# Reading a nanobody interface on a bacterial monooxygenase

The surface covered here belongs to a bacterial antibiotic biosynthesis monooxygenase: a mostly helical patch, mixing nonpolar and polar side chains, beside a strand. The binder is a nanobody of 118 residues.

Target: MTIVVSVKYVLKPGKRDELLSFVMDNVKNTRKENGNLAYSHYPSLENEQEMFVFEMWETLKDLENHINMPHYVAFDDRRKPLLESYEAQVYEATLCRSTNKAPRAN

Starting design: EVQLVESGGGLVQPGRSLTLSCAASGFTVSDNTMGWYRQAPGKQRELVAAIYDKSTYYADSVKGRFTISRDNAKNSIYLQMNSLRPEDTALYYCARFVMIGFGLENVWGQGTQVTVSS

Predicted structure:
């Protein structure tokens, strides 16, 4: 059983480029954390103020350690003044199916 | 009651070193993310360094010059500041980061002044 986290946050108008300038250090450091299986921030194509985060962790304890990690704390401290809203959902998930397909050759 | 007491600030010449100390009470420093902020006159408060377990963070402006450390027996954290520059002049605050949901809420000390001047 794995932990899946779904995050949506909304930035203040015009703040996306500023947020993107420092998000990659957090992404790279988070992927090195023990128990991280997936982590990235995704800008919305439909709303320039909206960001989506997909995370997977081996355990809830790994997620708890993540939110205490100095690189995350520093990232969140810098992100807070740029935010209008933030919401997250945490799920315990079991894999039902996995499919790997090579890109189609032209 | 949670308290953070900073000490070790002073007036020093450029290129010299200082060690700041922060004594904590009312909680265990080893169970928390702890850090140092600074605020120079006319500027916003900035995070200088943070520590949790074996992991650390440093602002780019201090990397290689400053070292954060923790002494669990004394329930304290320290900031070793080497190769000090005039731009390091600021009021330095010890901070405890408290996670409420996914938000951080900081607890601060009163601060200790560091002045780097010829």
């Amino acid at each position: 059983m794995t932990i899946v986290v779904s995050v949506k946050y909304v930035l203040k108008p015009g703040k996306r480029d500023e947020l993107l300038s420092f998000v990659m250090d957090n992404v790279k450091n988070t992927r090195k954390e023990n128990g991280n299986l997936a982590y990235s921030h995704y800008p919305s194509l439909e709303n320039e103020q909206e960001m989506f985060v997909f995370e997977m962790w081996e355990t809830l304890k790994d997620l708890e350690n993540h939110i205490n990690m100095p690189h995350y704390v520093a990232f969140d401290d810098r992100r807070k003044p740029l935010l209008e809203s933030y919401e997250a959902q945490v799920y315990e998930a079991t894999l039902c199916r996995s499919t790997n397909k090579a890109p189609r050759a032209n | 009651e949670v308290q953070l007491v900073e000490s070790g600030g002073g007036l020093v010449q450029p290129g010299r070193s200082l060690t700041l100390s922060c004594a904590a009470s009312g909680f265990t420093v080893s169970d928390n993310t702890m850090g140092w902020y600074r605020q120079a006159p006319g500027k916003q408060r900035e995070l200088v360094a943070a520590i949790y377990d074996k992991s650390t963070y440093y602002a780019d402006s201090v990397k290689g010059r400053f070292t954060i450390s923790r002494d669990n027996a004394k329930n304290s954290i320290y900031l070793q500041m080497n190769s000090l520059r005039p731009e390091d002049t600021a009021l330095y605050y010890c901070a405890r980061f408290v996670m409420i949901g996914f938000g951080l809420e900081n607890v601060w000390g009163q601060g200790t002044q560091v002045t780097v001047s010829s």

The helical part includes target I67, N68, P70, Y72, V73, A74, D76 and D77, with M69 in a connecting loop, while the strand carries Y86, A88 and V90. Numbering is sequential along each chain and follows no antibody scheme. Every edit is to the binder. All structures are computed, and each effect on binding is estimated from them rather than measured.

## Trial 1

D53G edits a CDR2 residue with no steady target contact, and F97L replaces a CDR3 ring resting on target V73. Does binding get worse or better?

Prediction: Most likely neither, so the start remains the working design. G53 also lacks a steady contact, and L97 still meets V73, suggesting that this contact needs no aromatic ring.

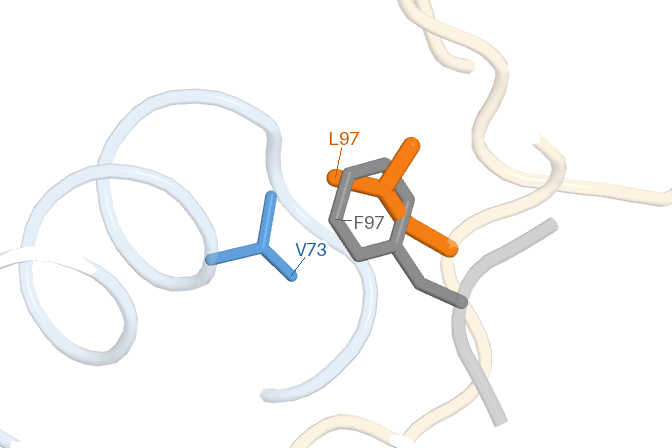
F97L beside target V73, with the old side chain gray, the new one orange and the target's residues blue. In every panel, a dashed line is a polar contact in that particular model; a bond that most other predictions lack is treated as absent in the text.

## Trial 2

F97L, at target V73, now comes with F102H, which replaces a CDR3 ring lying against target I67 and Y86. Does the pair strengthen, weaken or preserve binding?

Prediction: It preserves binding, by this estimate, and neither edit is kept. L97 holds V73, while the more polar H102 keeps Y86 but loses I67, apparently at little net cost.

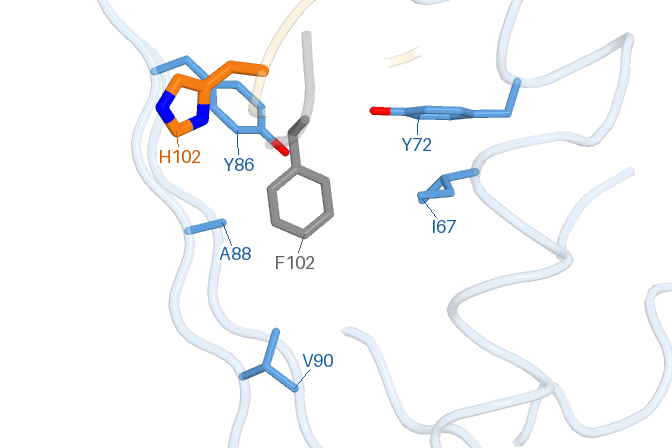
F102H among target I67, Y72, Y86, A88 and V90.

## Trial 3

D53G, at a position without steady contact, joins M99I in CDR3, where methionine touches target I67. Is binding compromised?

Prediction: No, it is expected to be intact, and the working design stands. G53 gains no partner and I99 still reaches I67, so one nonpolar side chain seems to substitute for another.

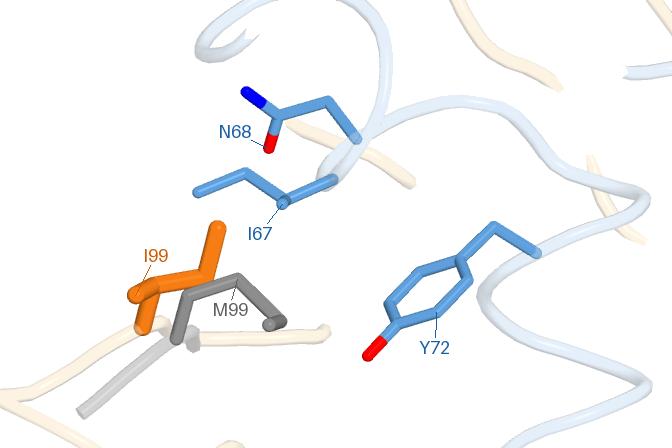
M99I near target I67, N68 and Y72.

## Trial 4

A50D puts aspartate in place of a CDR2 alanine that only grazes target P70. Would this variant bind better or worse than the working design?

Prediction: Far worse; computed binding drops sharply and the edit is set aside. No reliable pose emerges. A charge beside nonpolar target P70, V73 and A74 would probably shed its water without finding a partner.

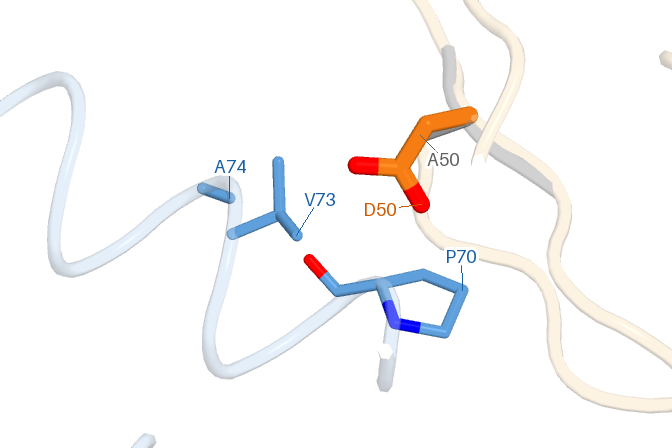
A50D laid onto the earlier design's pose, with target P70, V73 and A74.

## Trial 5

A50L enlarges that alanine near target P70, while M99A shortens the methionine touching target I67. Where does this variant stand relative to the working design?

Prediction: Ahead in modelled binding, and both edits carry forward. L50 covers target P70, V73 and A74, and A99 touches target I67 and Y72. The pose shifts: binder I100 settles against target D76 and Y86, its backbone hydrogen-bonding to D76, while binder L104 loses target V73 and its backbone bond to K80. Leucine may fill a nonpolar gap while alanine lets CDR3 reseat, but their shares cannot be separated here.

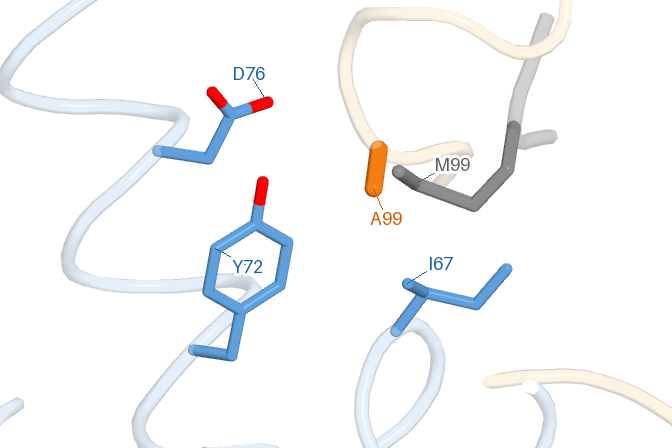
M99A with target I67, Y72 and D76, the old binder laid onto the new pose.

## Trial 6

L50F replaces the leucine over target P70, V73 and A74, and F102Y adds a hydroxyl to the ring touching target I67. Does binding survive intact?

Prediction: No, it is predicted to weaken greatly, and both edits are dropped. The binder cannot be placed with confidence. A rigid ring at position 50 may crowd the helix, though the hydroxyl could also contribute.

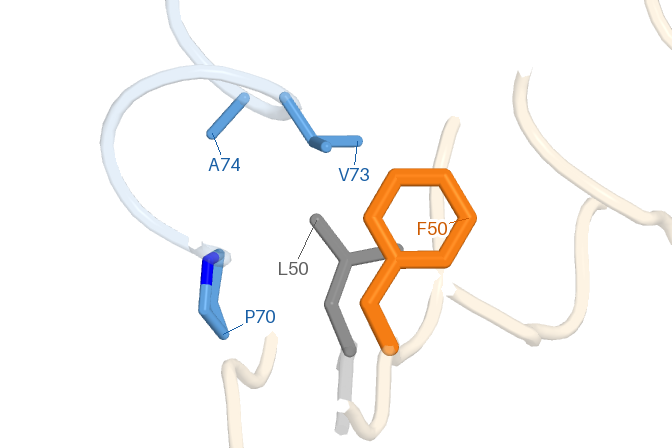
L50F beside target P70, V73 and A74.

## Trial 7

L50A trims the leucine covering target P70, V73 and A74, and S55D edits a CDR2 serine touching P70. Does binding get worse or better?

Prediction: Worse, most likely, so L50 and S55 stay. A50 reaches only P70, D55 touches target M69 and P70, and binder A99 loses target Y72. Reduced nonpolar coverage is a plausible cause, as is the added charge.

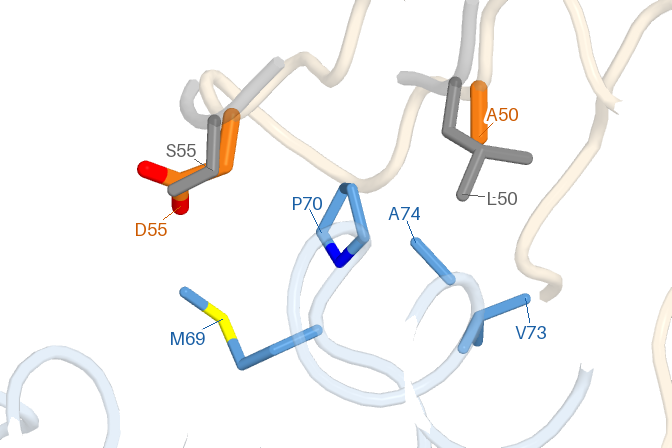
L50A and S55D with target M69, P70, V73 and A74.

## Trial 8

F97Y adds a hydroxyl to the ring on target V73. Does it strengthen, weaken or preserve binding?

Prediction: It preserves binding, by this estimate, and is not adopted. Y97 keeps V73 and hydrogen-bonds to target D76. However, the pose shifts, binder I100 loses its bond and packing with D76, and binder A99 leaves target Y72. The gain and losses seem to cancel.

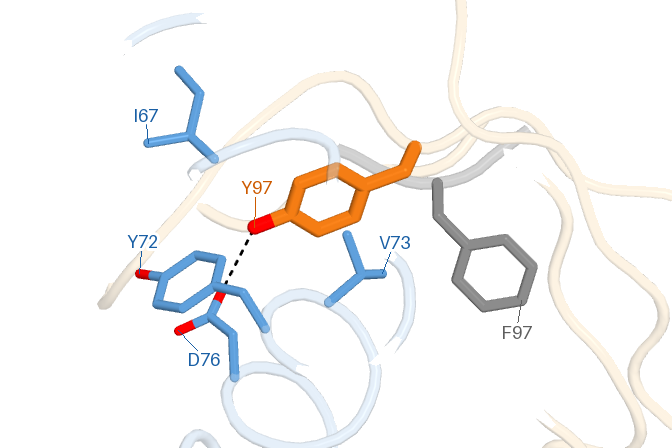
F97Y with target I67, Y72, V73 and D76.

## Trial 9

Y52I and Y57W both edit CDR2. Y52 hydrogen-bonds to target N65 and lies across N68, M69 and P70, while Y57 rests on target P70 and A74. Is binding compromised?

Prediction: Yes, severely in the model, and both tyrosines stay. No dependable pose is found. Isoleucine lacks tyrosine's flat face and hydroxyl, and tryptophan may be too bulky, so either could be responsible.

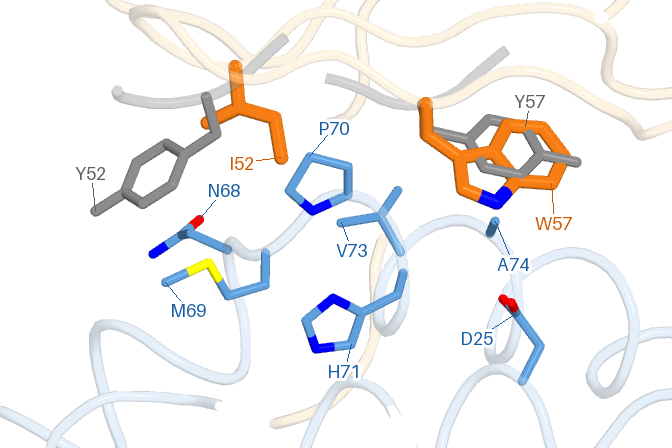
Y52I and Y57W with target residues including N68, M69, P70 and A74.

## Trial 10

S55F enlarges the serine beside target P70, and Y57A removes the ring on target P70 and A74. Would this variant bind better or worse than the working design?

Prediction: Worse; expected binding drops and the pair is discarded. F55 touches target M69 and P70, but A57 hardly reaches P70. Binder T33 gains a hydrogen bond to target N68, while binder Y37 loses its bond to target D77. The new ring apparently cannot replace the old one.

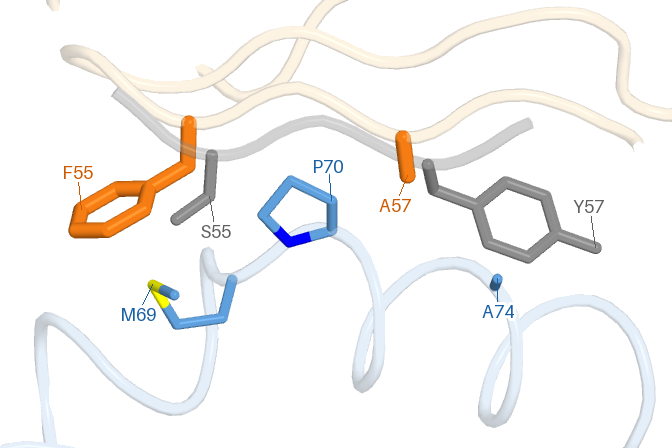
S55F and Y57A with target M69, P70 and A74.

## Trial 11

S55L replaces the serine on target P70, and F102W enlarges the ring on target I67. Where does this variant stand relative to the working design?

Prediction: Far behind in computed binding, so neither edit is kept. L55 touches target M69 and P70, and W102 trades I67 for target Y86. Extra bulk may fit poorly, but these contacts do not explain so large a drop.

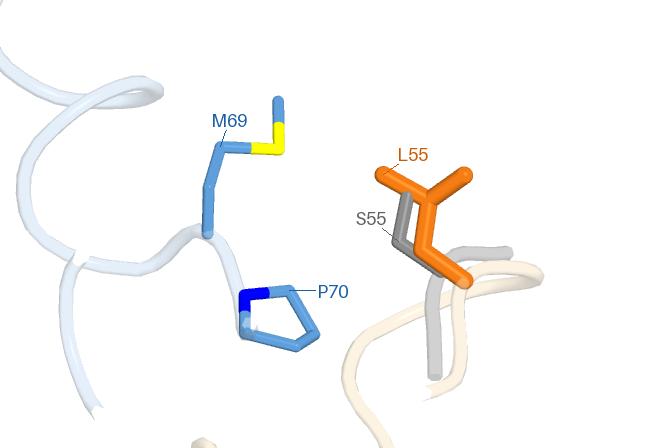
S55L beside target M69 and P70.

## Trial 12

Y57R replaces the ring on target P70 and A74. I100N edits the residue that lies against target D76 and Y86 and bonds to D76 through its backbone. Does binding survive intact?

Prediction: No, modelled binding weakens greatly, and the working design stands. The pose is uncertain. Both edits put strongly polar groups where largely nonpolar side chains sat, which probably spoils the packing.

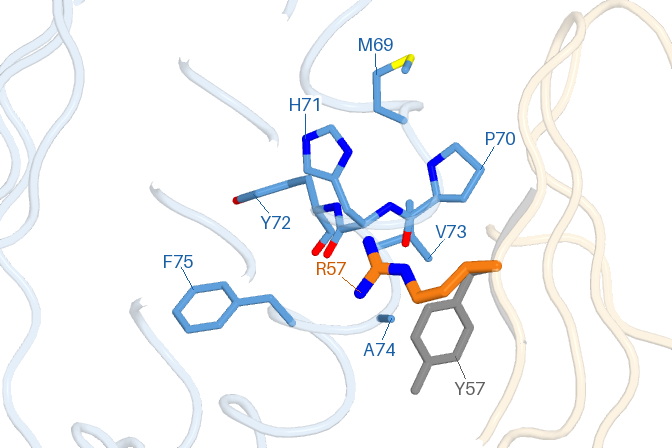
Y57R laid onto the earlier design's pose, with target M69 through F75.

## Trial 13

Y52D alone replaces the tyrosine that bonds to target N65 and covers N68, M69 and P70. Does binding get worse or better?

Prediction: Much worse, most likely, and Y52 stays. No reliable pose remains. This edit isolates position 52: a short, charged side chain presumably can neither cover that surface nor reach N65.

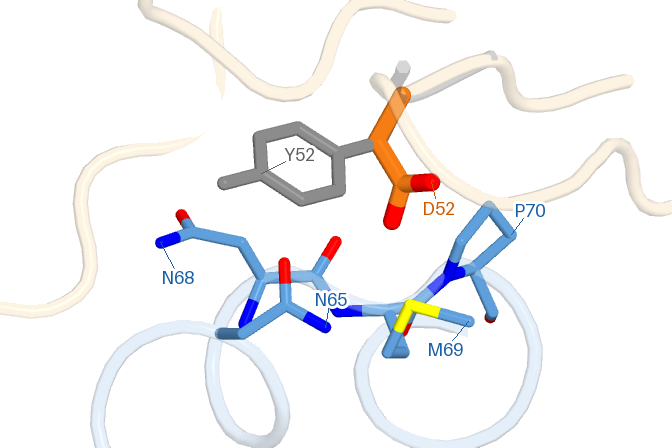
Y52D laid onto the earlier design's pose, with target N65, N68, M69 and P70.

## Trial 14

T33S edits a CDR1 threonine that hydrogen-bonds to the backbone of target N68 and touches V73. Y52L replaces the tyrosine contacting target N65, N68, M69 and P70. Does the pair strengthen, weaken or preserve binding?

Prediction: It weakens binding greatly, by this estimate, and is dropped. The model finds no convincing placement. This fits a need for tyrosine's shape or hydroxyl at position 52, although losing threonine's methyl may also matter.

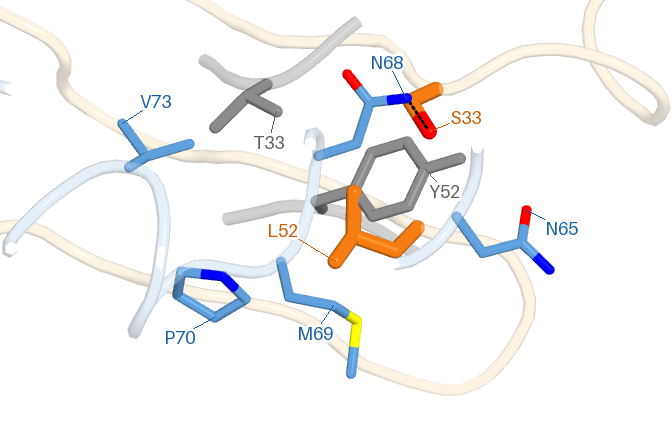
Y52L and T33S with target N65, N68, M69, P70 and V73.

## Trial 15

G101Y gives a side chain to a CDR3 glycine that has no steady target contact. Is binding compromised?

Prediction: No, it is predicted to strengthen, and G101Y joins the working design. Y101 lies against target I67 and V90. The ring probably helps by spanning nonpolar surface from helix to strand that glycine leaves uncovered.

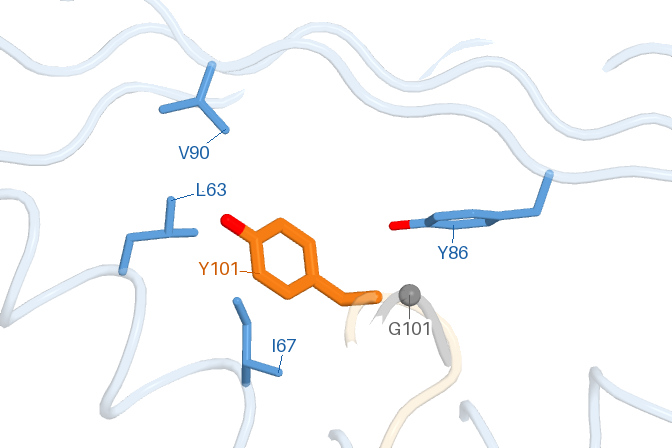
G101Y among target L63, I67, Y86 and V90.

## Trial 16

K54E reverses a CDR2 charge with no steady target contact, and F97V shrinks the side chain on target V73. Would this variant bind better or worse than the working design?

Prediction: Better; computed binding improves and both edits carry forward. E54 has no steady partner either, V97 keeps V73, and binder Y52 regains a hydrogen bond to target N65 that the preceding working design lacks. A subtle change in fit or electrostatics may help, but the contacts do not show which edit matters.

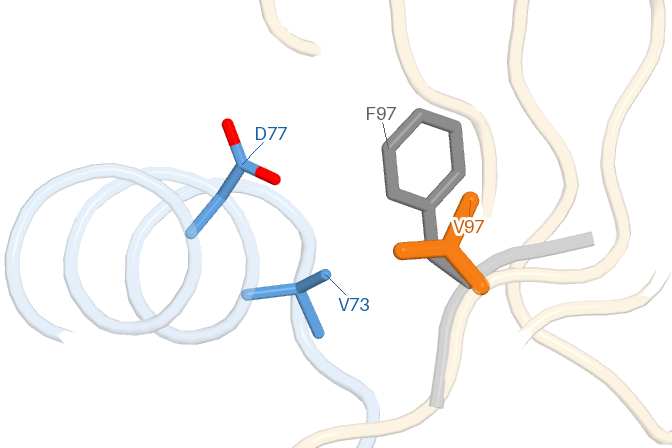
F97V beside target V73 and D77.

## Trial 17

T33Y enlarges the threonine at target N68 and V73, and I100Q replaces the isoleucine on target D76 and Y86. Where does this variant stand relative to the working design?

Prediction: Far behind in expected binding, and the pair is set aside. With no trustworthy pose, the reasons are tentative: tyrosine may crowd the helix, and glutamine may be too polar against Y86.

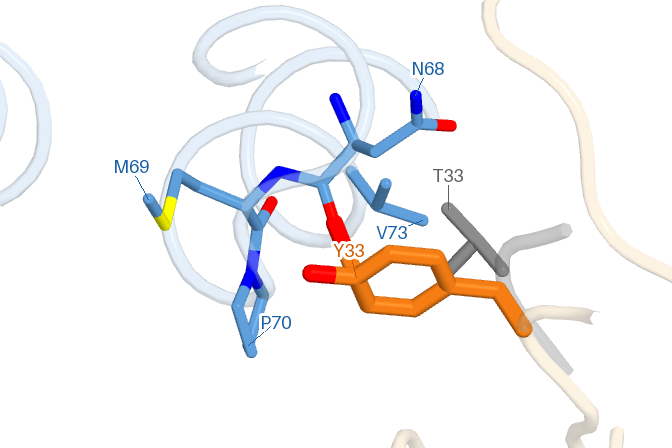
T33Y with target N68, M69, P70 and V73.

## Trial 18

A99V enlarges an alanine now touching target Y72 and D76, and I100L moves the branch point of the side chain on target D76 and Y86. Does binding survive intact?

Prediction: No, it weakens greatly in the model, and neither edit is kept. V99 touches target I67, Y72, V73 and D76. L100 keeps Y86 and the backbone bond to D76 but loses its packing on D76. Binder Y101 loses target A88, while binder T33 gains a hydrogen bond to target N68. Added contacts need not mean better fit, and the altered shapes may displace CDR3.

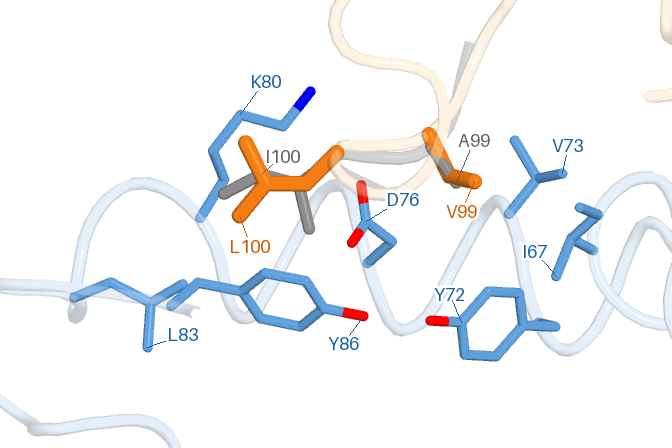
I100L and A99V with target residues including I67, Y72, V73, D76 and Y86.

## What this target wants

The best design overall comes from trial 16 and carries A50L, K54E, F97V, M99A and G101Y. It is predicted to bind far better than the start, with a confidently modelled interface.

Final design: EVQLVESGGGLVQPGRSLTLSCAASGFTVSDNTMGWYRQAPGKQRELVALIYDESTYYADSVKGRFTISRDNAKNSIYLQMNSLRPEDTALYYCARVVAIYFGLENVWGQGTQVTVSS

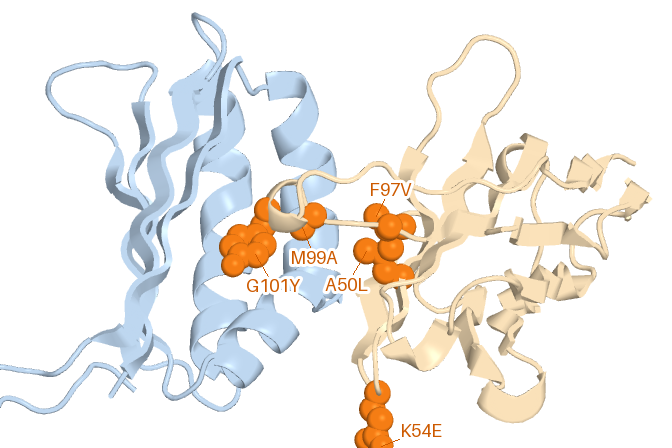
The final complex, with the target pale blue, the binder pale orange and side chains that differ from the start as orange spheres.

The predictions favor close nonpolar coverage of target P70, V73 and A74, supplied by binder L50, Y52 and Y57. Y52 has the clearest support, since its replacement alone is very costly. Around this patch, binder T33 and Y37 hydrogen-bond to target N68 and D77 respectively, binder L47 touches target A74, and a small serine suffices at binder position 55.

In CDR3, the predictions favor alanine at 99, isoleucine at 100 against target D76 and Y86, tyrosine at 101 across target I67, A88 and V90, and phenylalanine at 102 on I67. The backbones of binder V98 and I100 bond to target K80 and D76 respectively. Binder position 97 tolerates several side chains that keep contact with target V73.

The predictions argue most directly against aspartate at binder 50 or 52. Paired edits also counsel, less certainly, against rings at binder 33 or 50, larger residues at 55 or 102, and replacing Y57 or I100.